# Editing a nanobody against a MaoC-like domain protein

The target is a MaoC-like domain-containing protein from Rhodospirillales. The nanobody's site on it is a patch of β-strands and adjoining loops, where hydrophobic side chains lie among charged ones.

Target sequence: MSSAVAAYTFDQLVPGQVVAFEHTITEAEIDAFSALSGDISPLHISDEFAHDLGFPGRVAHGALMTALVSRLFGVHLPGRYCLVQSLAMTYLVPVHAGDRLELSARVKQLSEAVRSFSADVGVIRLADDVLVARGKAQIGFTA

Starting nanobody: QVQLQESGGGLVQPGGSLRLSCAASGTSYRLKYMGWYRQAPGKERELVASIDRISDEEYAESVEGRFTISRDNVKNTLYLQMNSLKPEDTAMYYCRDRLRNSWGQGTQVTVSS

This is the structural model for those sequences.
């Protein structure tokens, strides 16, 4: 677990740098997020409710996507010294259990004065290469 | 391991055009997050154009409207079409796999009157 966390310093970052990982959403994760957050909206917990509305199954919380996005910064870029200052997400397409996703972050601007960077975030469903969410982040460093 | 090799550079007059190519080789290689960078003498290497997994393209302001990035995943080749070239575009141009942080050797573009 600990050996997989990156340790980029601010001075090691280059504009346009990308990190990415793949993740498959599971029923268990949706249930765990419902329990953790208390967000038990029927769309997230009832396949019957979702089917009645025309979805192929219950919908994962948008905030679950955002929790996975946090891993991009806390584990991959910059990792160990990461301090997420802001993260704003737009959810474009519903996501369901079984969906294979690629989550990615791209370094946009590096600010030497405050030693922080901005990043663009993308979440793509791999089955059909559809952008299901996007975001913007401001990332600082604890050291 | 991925290997990147640029070609297509050369000497061109202002207003001219060049097309750079970047051939990628390696086991099971796919062009997902790619970019073209350039470095003029005495300057920092700068990102000129990028293309992401779903063909989301971005360009430096200095080249927008003049340069076009594209890729051919059948040939595993990244392209940079450079039109309306200016002396300020003179630089060594590099192909980069932005996910794997792999660089090509570079190809020289010289725009001279």
């Amino acid at each position: 677990m600990s050996s997989a966390v990156a340790a980029y310093t601010f001075d090691q970052l280059v504009p346009g740098q990308v990190v990415a990982f793949e993740h498959t959403i599971t029923e268990a994760e949706i249930d765990a997020f419902s329990a953790l957050s208390g967000d038990i909206s029927p769309l997230h917990i009832s396949d019957e409710f979702a089917h009645d509305l025309g979805f192929p199954g219950r919908v994962a919380h948008g905030a679950l996507m955002t929790a996975l996005v946090s891993r991009l910064f806390g584990v991959h870029l910059p990792g160990r010294y990461c301090l997420v200052q802001s993260l704003a997400m737009t959810y474009l397409v519903p996501v369901h259990a079984g969906d294979r996703l690629e989550l990615s972050a791209r370094v946009k601007q590096l600010s030497e004065a405050v030693r922080s960077f901005s990043a663009d975030v993308g979440v793509i469903r791999l089955a059909d290469d559809v952008l299901v969410a996007r975001g913007k982040a401001q990332i600082g460093f604890t050291a | 391991q991925v290997q990147l090799q640029e070609s297509g550079g050369g000497l061109v007059q202002p207003g001219g055009s060049l097309r750079l190519s970047c051939a990628a080789s390696g086991t099971s290689y796919r062009l997902k997050y790619m970019g073209w960078y350039r470095q003029a003498p005495g300057k920092e290497r700068e990102l000129v154009a990028s293309i992401d997994r779903i063909s989301d393209e971005e360009y430096a302001e200095s080249v927008e409207g003049r340069f076009t990035i594209s890729r051919d995943n059948v040939k595993n080749t990244l392209y940079l079409q450079m039109n309306s070239l200016k002396p300020e575009d003179t630089a060594m141009y590099y192909c980069r796999d932005r996910l794997r942080n792999s660089w090509g050797q570079g190809t020289q573009v010289t725009v001279s009157s």

All structures and binding outcomes here are computed predictions, not measurements. Numbering runs sequentially along each chain rather than by an antibody scheme. Each trial is compared with the template, meaning the best design so far.

## CDR1, CDR2 and the base of CDR3

Trial 1 combines Tyr33Asp in CDR1 with Ile54Val in CDR2. Tyr33 rests against the target's Val18, Glu102 and Ser104 and hydrogen-bonds to Glu102, while Ile54 contacts target Ile124 and Asp129. The predicted effect is strongly negative, and no reliable bound arrangement emerges. Replacing an aromatic ring with a negative charge beside Glu102 is a plausible cause, though the smaller valine may contribute.

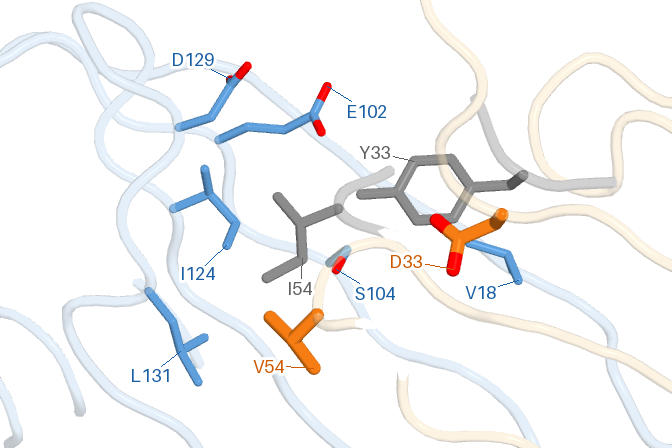
Tyr33Asp and Ile54Val, with old side chains in gray, new ones in orange, and target residues including Val18, Glu102, Ile124 and Asp129 in blue. These views use one predicted model apiece and draw its polar contacts as dashes; the text follows the consensus of the predictions, so the two can differ.

Trial 2 makes Glu57Phe, at a CDR2 position with no persistent target contact. The variant is predicted to bind more weakly. Phe57 also stays off the target, and the binder's Arg53 gains contact with target Leu126, so the contacts do not explain the loss.

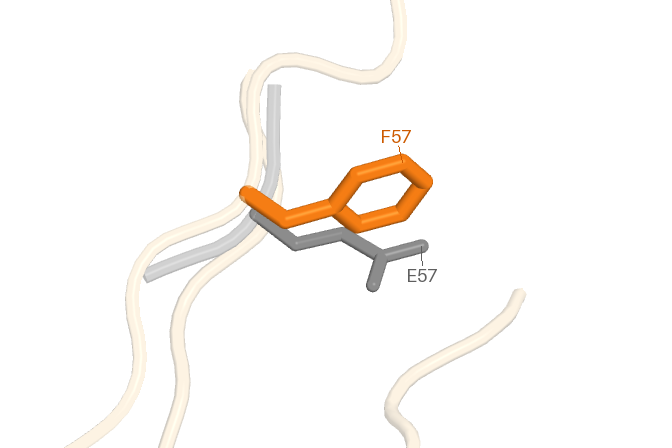
Glu57Phe, with no target residue near enough to draw.

In trial 3, Arg96Gln changes a CDR3 residue that only grazes the target from Val14 to Gln17. This is predicted to destabilize the complex severely. The nanobody can no longer be placed with confidence, which such light contacts hardly explain. The arginine may help shape CDR3 in this template.

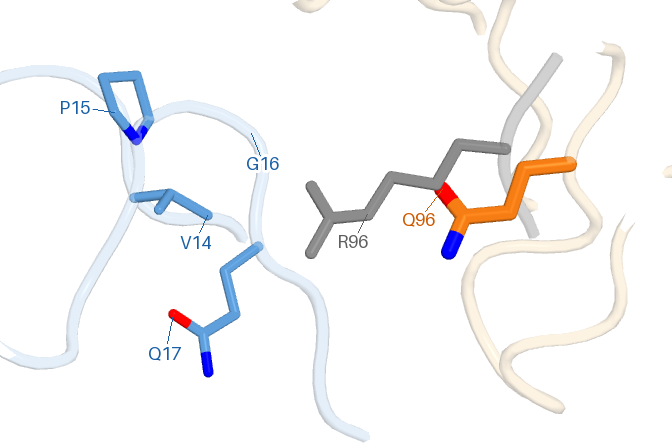
Arg96Gln beside target Val14, Pro15, Gly16 and Gln17.

Trial 4 introduces Asp52Gly in CDR2, where the aspartate brushes target Arg106. The edit is predicted to strengthen binding, and it enters the template. Gly52 has no lasting contact, but neighboring Arg53 now reaches target Leu126. Glycine may let the loop settle more comfortably, although that same contact appears in trial 2 without a net benefit.

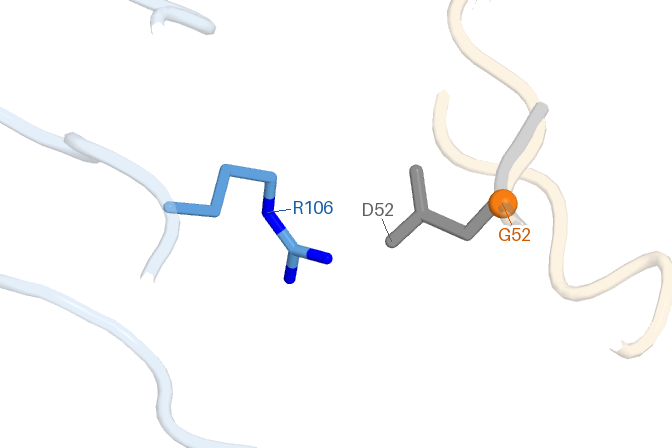
Asp52Gly near target Arg106.

## The acidic patch and the strand at Val18

Trial 5 pairs Arg53Ser with Arg98Lys. In CDR2, Arg53 forms salt bridges to target Glu102 and Asp129 and lies against Glu102, Ile124 and Leu126. In CDR3, Arg98 touches target Gly16 and Val18, hydrogen-bonds to the backbone of both, and sits near the like charge of Arg106. Together the edits are predicted to diminish binding greatly, leaving no dependable model of the complex. Serine cannot bridge the two acidic residues, which is a likely reason, but neither edit is tested alone.

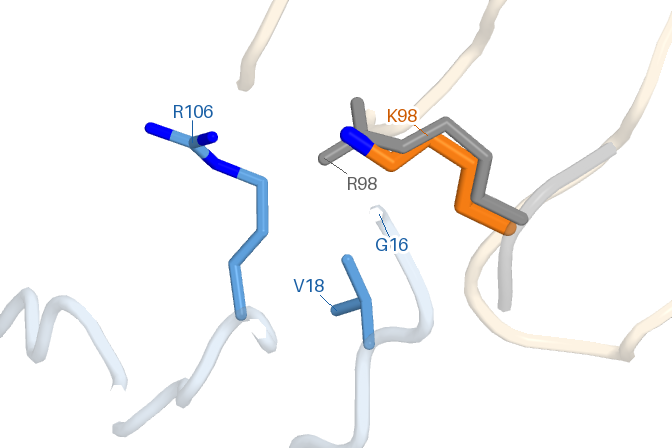
Arg98Lys with target Gly16, Val18 and Arg106.

Trial 6 makes Tyr33Val and Arg53Ile. Both original residues engage target Glu102, the tyrosine by a hydrogen bond and the arginine by a salt bridge. The pair is predicted to weaken binding sharply, again with no trustworthy placement. Two aliphatic side chains would probably leave that carboxylate partly buried and short of polar partners.

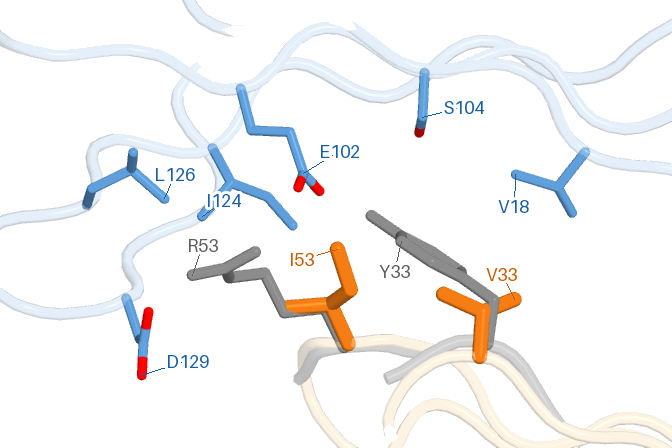
Arg53Ile and Tyr33Val laid onto the earlier design's pose, near target Val18, Glu102, Ile124 and Asp129.

## Around the CDR2 and CDR3 loops

Trial 7 brings back Glu57Phe, this time with Asn101Gly in CDR3. Neither original residue contacts the target consistently. The predicted effect is positive, and both edits are carried forward. The new residues make no regular contact either, so any explanation is indirect, perhaps a change in loop conformation. Trial 2 makes it tempting to credit Gly101, but the template has since gained Gly52, which could alter how Phe57 behaves.

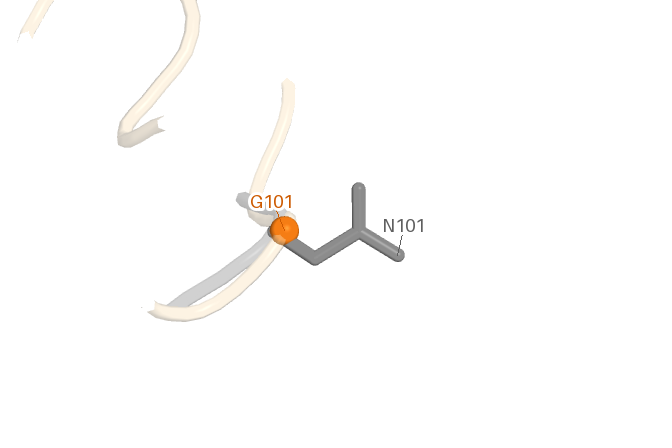
Asn101Gly, with no target residue within drawing range.

Trial 8 tests Ile54Tyr, where the isoleucine sits on target Ile124 and Asp129. This variant is predicted to bind far more weakly. Tyr54 keeps Ile124 but trades Asp129 for target Leu131, suggesting that the larger ring cannot sit where the compact, branched isoleucine does.

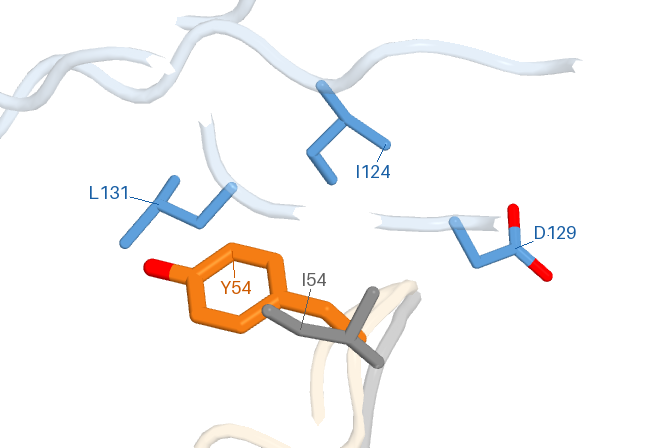
Ile54Tyr against target Ile124, Asp129 and Leu131.

Trial 9 edits the same isoleucine with Ile54Asn and adds Glu58Gln, at a CDR2 residue salt-bridged to target Lys108. The combination is predicted to destabilize the complex substantially. Asn54 touches target Asp129 and hydrogen-bonds to its backbone but leaves Ile124, while Gln58 hydrogen-bonds to target Arg106. These new bonds apparently do not repay the lost hydrophobic contact and charge pair.

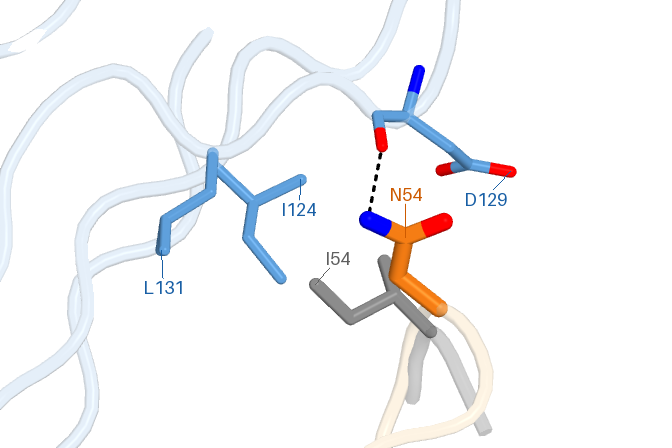
Ile54Asn with target Ile124, Asp129 and Leu131.

Trial 10 combines Asp56Leu and Arg98Leu. Asp56, in CDR2, has a salt bridge to target Arg106, and Arg98 lies along target Gly16 and Val18. Predicted binding is essentially unchanged, so the template stays. Leu56 loses the bridge, and Leu98 keeps its packing and its backbone bond to Val18 but drops the bond to Gly16. Elsewhere, binder Tyr33 and Phe57 pick up target Ser104 and Arg106 respectively, while Arg53 loses its packing against target Glu102. Gains and losses may simply cancel.

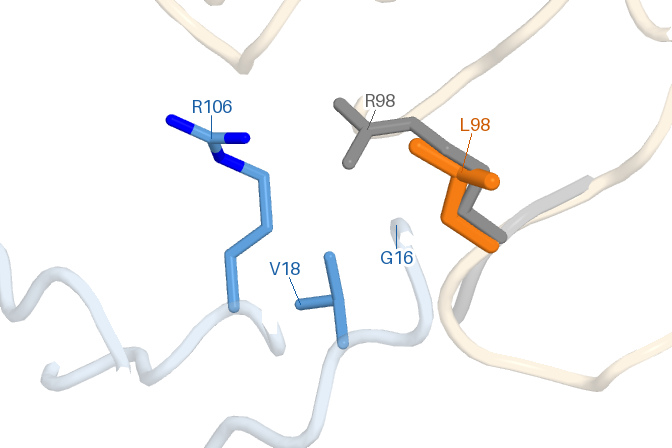
Arg98Leu beside target Gly16, Val18 and Arg106.

Trial 11 replaces the same salt-bridging aspartate through Asp56Pro. Here the predicted effect is heavily negative. Pro56 is out of contact, binder Arg53 again loses packing against target Glu102, and binder Leu99 parts from target Ala20. Since trial 10 gives up the bridge at no net cost, proline's backbone restriction is the likelier problem.

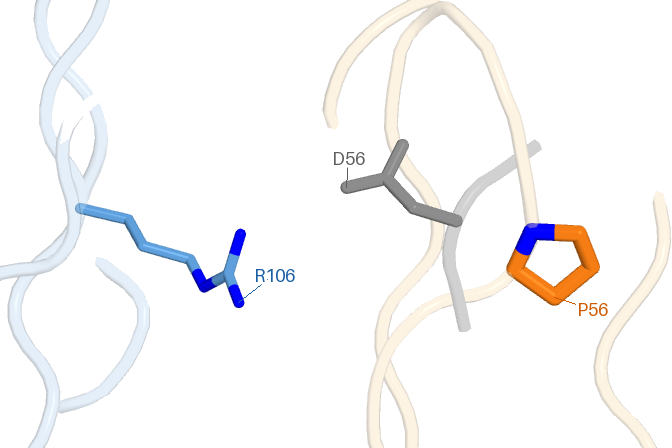
Asp56Pro near target Arg106.

## CDR3 along target Val14 to Ala20

Trial 12 makes Lys32Tyr and Arg96Ala. Lys32, in CDR1, forms a salt bridge with target Glu102, and Arg96 now leans on target Val14. The predicted effect is about neutral, and neither edit is kept. Both new residues lack stable target contacts, which suggests that these two interactions are dispensable in this template.

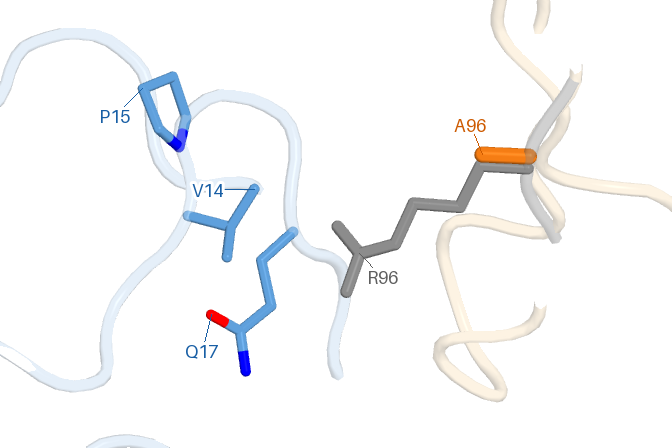
Arg96Ala with target Val14, Pro15 and Gln17.

Trial 13 couples Arg53Gly with Leu99Thr. Arg53 bridges target Glu102 and Asp129 and touches Ile124, while Leu99 in CDR3 covers target Val18, Val19 and Ala20. The edits are predicted to diminish binding drastically, and no convincing complex forms in the model. Removing charge pairing and hydrophobic cover together probably undermines both loops, though their shares cannot be separated.

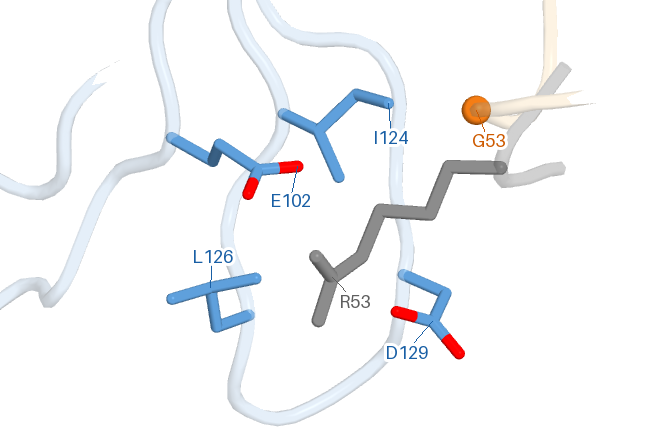
Arg53Gly among target Glu102, Ile124, Leu126 and Asp129.

Trial 14 tries Arg96Leu, again at the residue resting on target Val14. It is predicted to weaken binding. Leu96 does not take over that contact, and binder Arg98 stops packing against target Gly16. With glutamine and leucine unfavorable but alanine tolerated alongside Lys32Tyr, the effect may depend more on how each replacement shapes CDR3 than on charge.

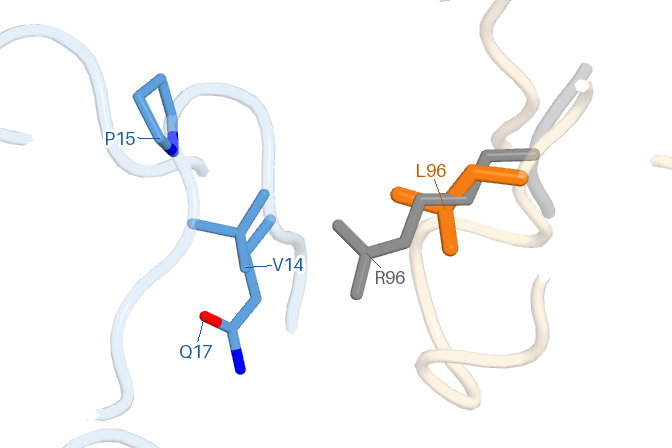
Arg96Leu next to target Val14, Pro15 and Gln17.

Trial 15 joins Ile54Leu, over target Ile124 and Asp129, with Arg98Tyr, along target Gly16 and Val18. The variant is predicted to bind much more weakly. Leu54 retains both partners. Tyr98 adds target Gln17 but loses the backbone bond to Val18, while binder Leu99 comes off Val18 and Val19, and binder Arg96 off Val14. A new salt bridge from Lys32 to target Glu22 and a contact from Tyr33 to target Ser104 do not compensate. The bulky ring may pry CDR3 from the strand, though a cost from Leu54 cannot be excluded.

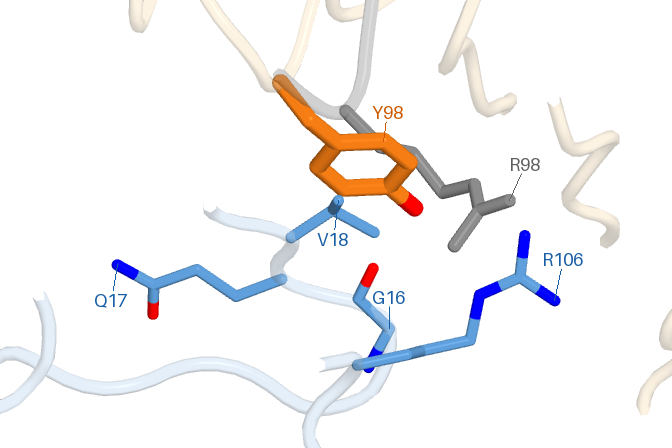
Arg98Tyr with target Gly16, Gln17, Val18 and Arg106.

Trial 16 pairs Lys32Arg, at the salt bridge to target Glu102, with Arg98Asn, at the hydrogen bonds to target Gly16 and Val18. This is predicted to boost binding, and both edits join the template. Arg32 has no sustained contact, while Asn98 preserves both hydrogen bonds despite losing packing against Val18. A small, neutral residue may suit a spot near target Arg106, but the gain cannot be assigned to either edit.

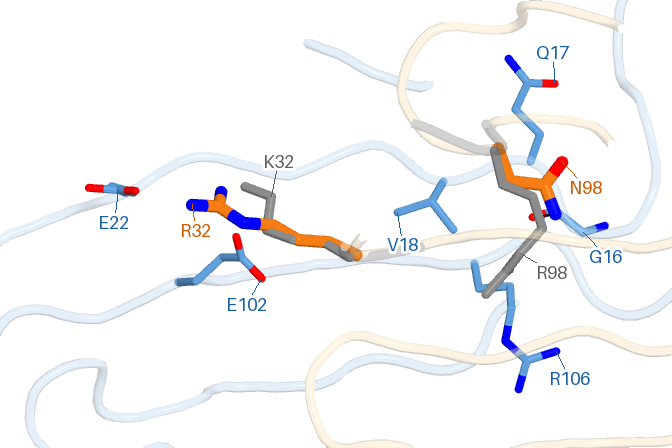
Arg98Asn and Lys32Arg with target residues including Gly16, Val18, Glu102 and Arg106.

## CDR2 and the basic patch

Trial 17 makes two CDR2 edits, Ser50Pro and Ile54Lys. Ser50 skims target Arg106, and Ile54 still lies on target Ile124 and Asp129. The predicted effect is negative. Pro50 settles against Arg106 and binder Tyr33 gains target Ser104, but Lys54 holds no contact and binder Arg53 loses target Leu126. Lost packing at position 54 is a plausible cause, with lysine forming no salt bridge to Asp129 in return, although the proline may also matter.

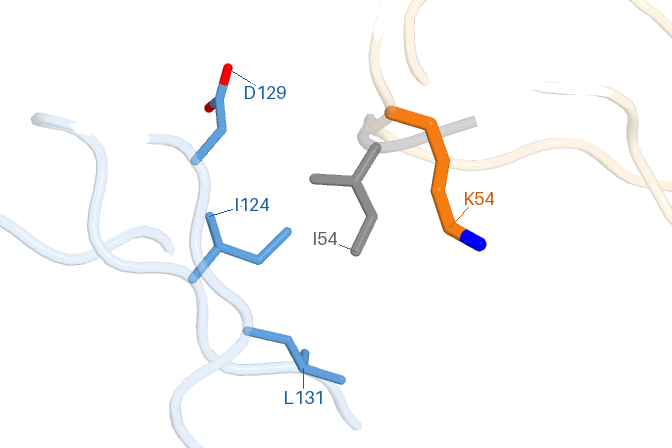
Ile54Lys near target Ile124, Asp129 and Leu131.

Trial 18 is Glu58Asp. In this template the glutamate pairs with target Arg106 and lies near the like-charged Asp120. Predicted binding stays about level, and the edit is not adopted. Asp58 bridges both Arg106 and Lys108 on the target, so either acidic side chain seems adequate.

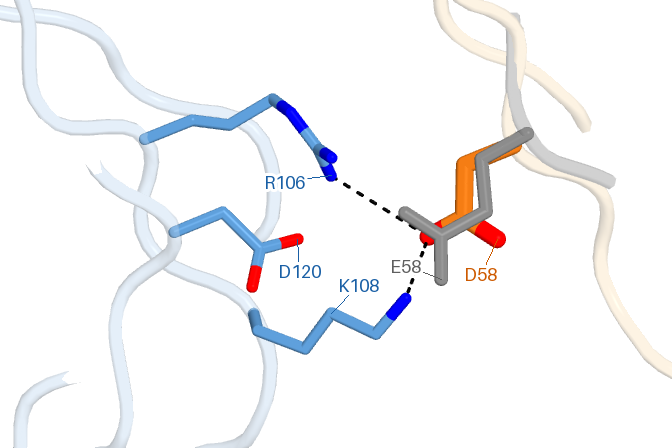
Glu58Asp with target Arg106, Lys108 and Asp120.

## The whole interface

The best design is the template from trial 16, carrying Lys32Arg, Asp52Gly, Glu57Phe, Arg98Asn and Asn101Gly. It is predicted to bind far more tightly than the starting nanobody, and its interface is modelled with confidence.

Final nanobody: QVQLQESGGGLVQPGGSLRLSCAASGTSYRLRYMGWYRQAPGKERELVASIGRISDFEYAESVEGRFTISRDNVKNTLYLQMNSLKPEDTAMYYCRDNLRGSWGQGTQVTVSS

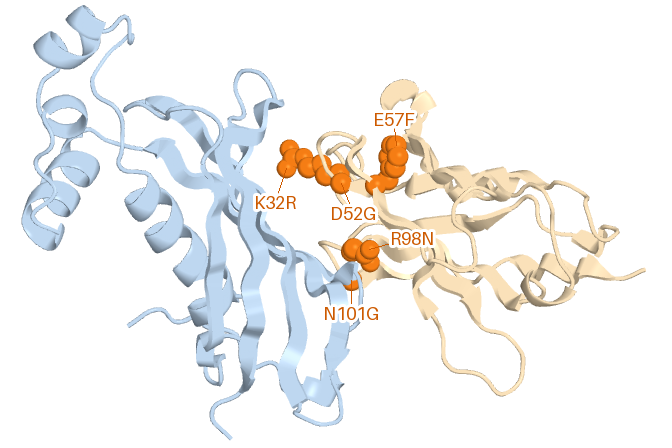
The final complex, with the target pale blue, the binder pale orange and side chains that differ from the start as orange spheres.

The predictions favor a binder that meets the target's acidic patch with Tyr33, an aromatic hydrogen-bond donor to Glu102, and Arg53, a long cation spanning Glu102 and Asp129. Beside these, they favor a compact hydrophobe, Ile54, on target Ile124, and an acid at position 58 facing target Arg106 and Lys108.

In CDR3, the favored arrangement keeps position 98 backbone-bonded to target Val18, as asparagine does, with hydrophobic Leu99 over target Val18 to Ala20. Arg96 and the framework residues Tyr37, Leu47 and Trp103 cradle the target loop at Val14 and Pro15. Glycine at binder position 52 is favored even without direct contact.

The predictions argue against tyrosine at 54, proline at 56, and glutamine or leucine at 96. Less directly, through paired edits, they also discourage replacing Tyr33, Arg53 or Leu99, making position 54 polar, or putting a bulky ring at 98.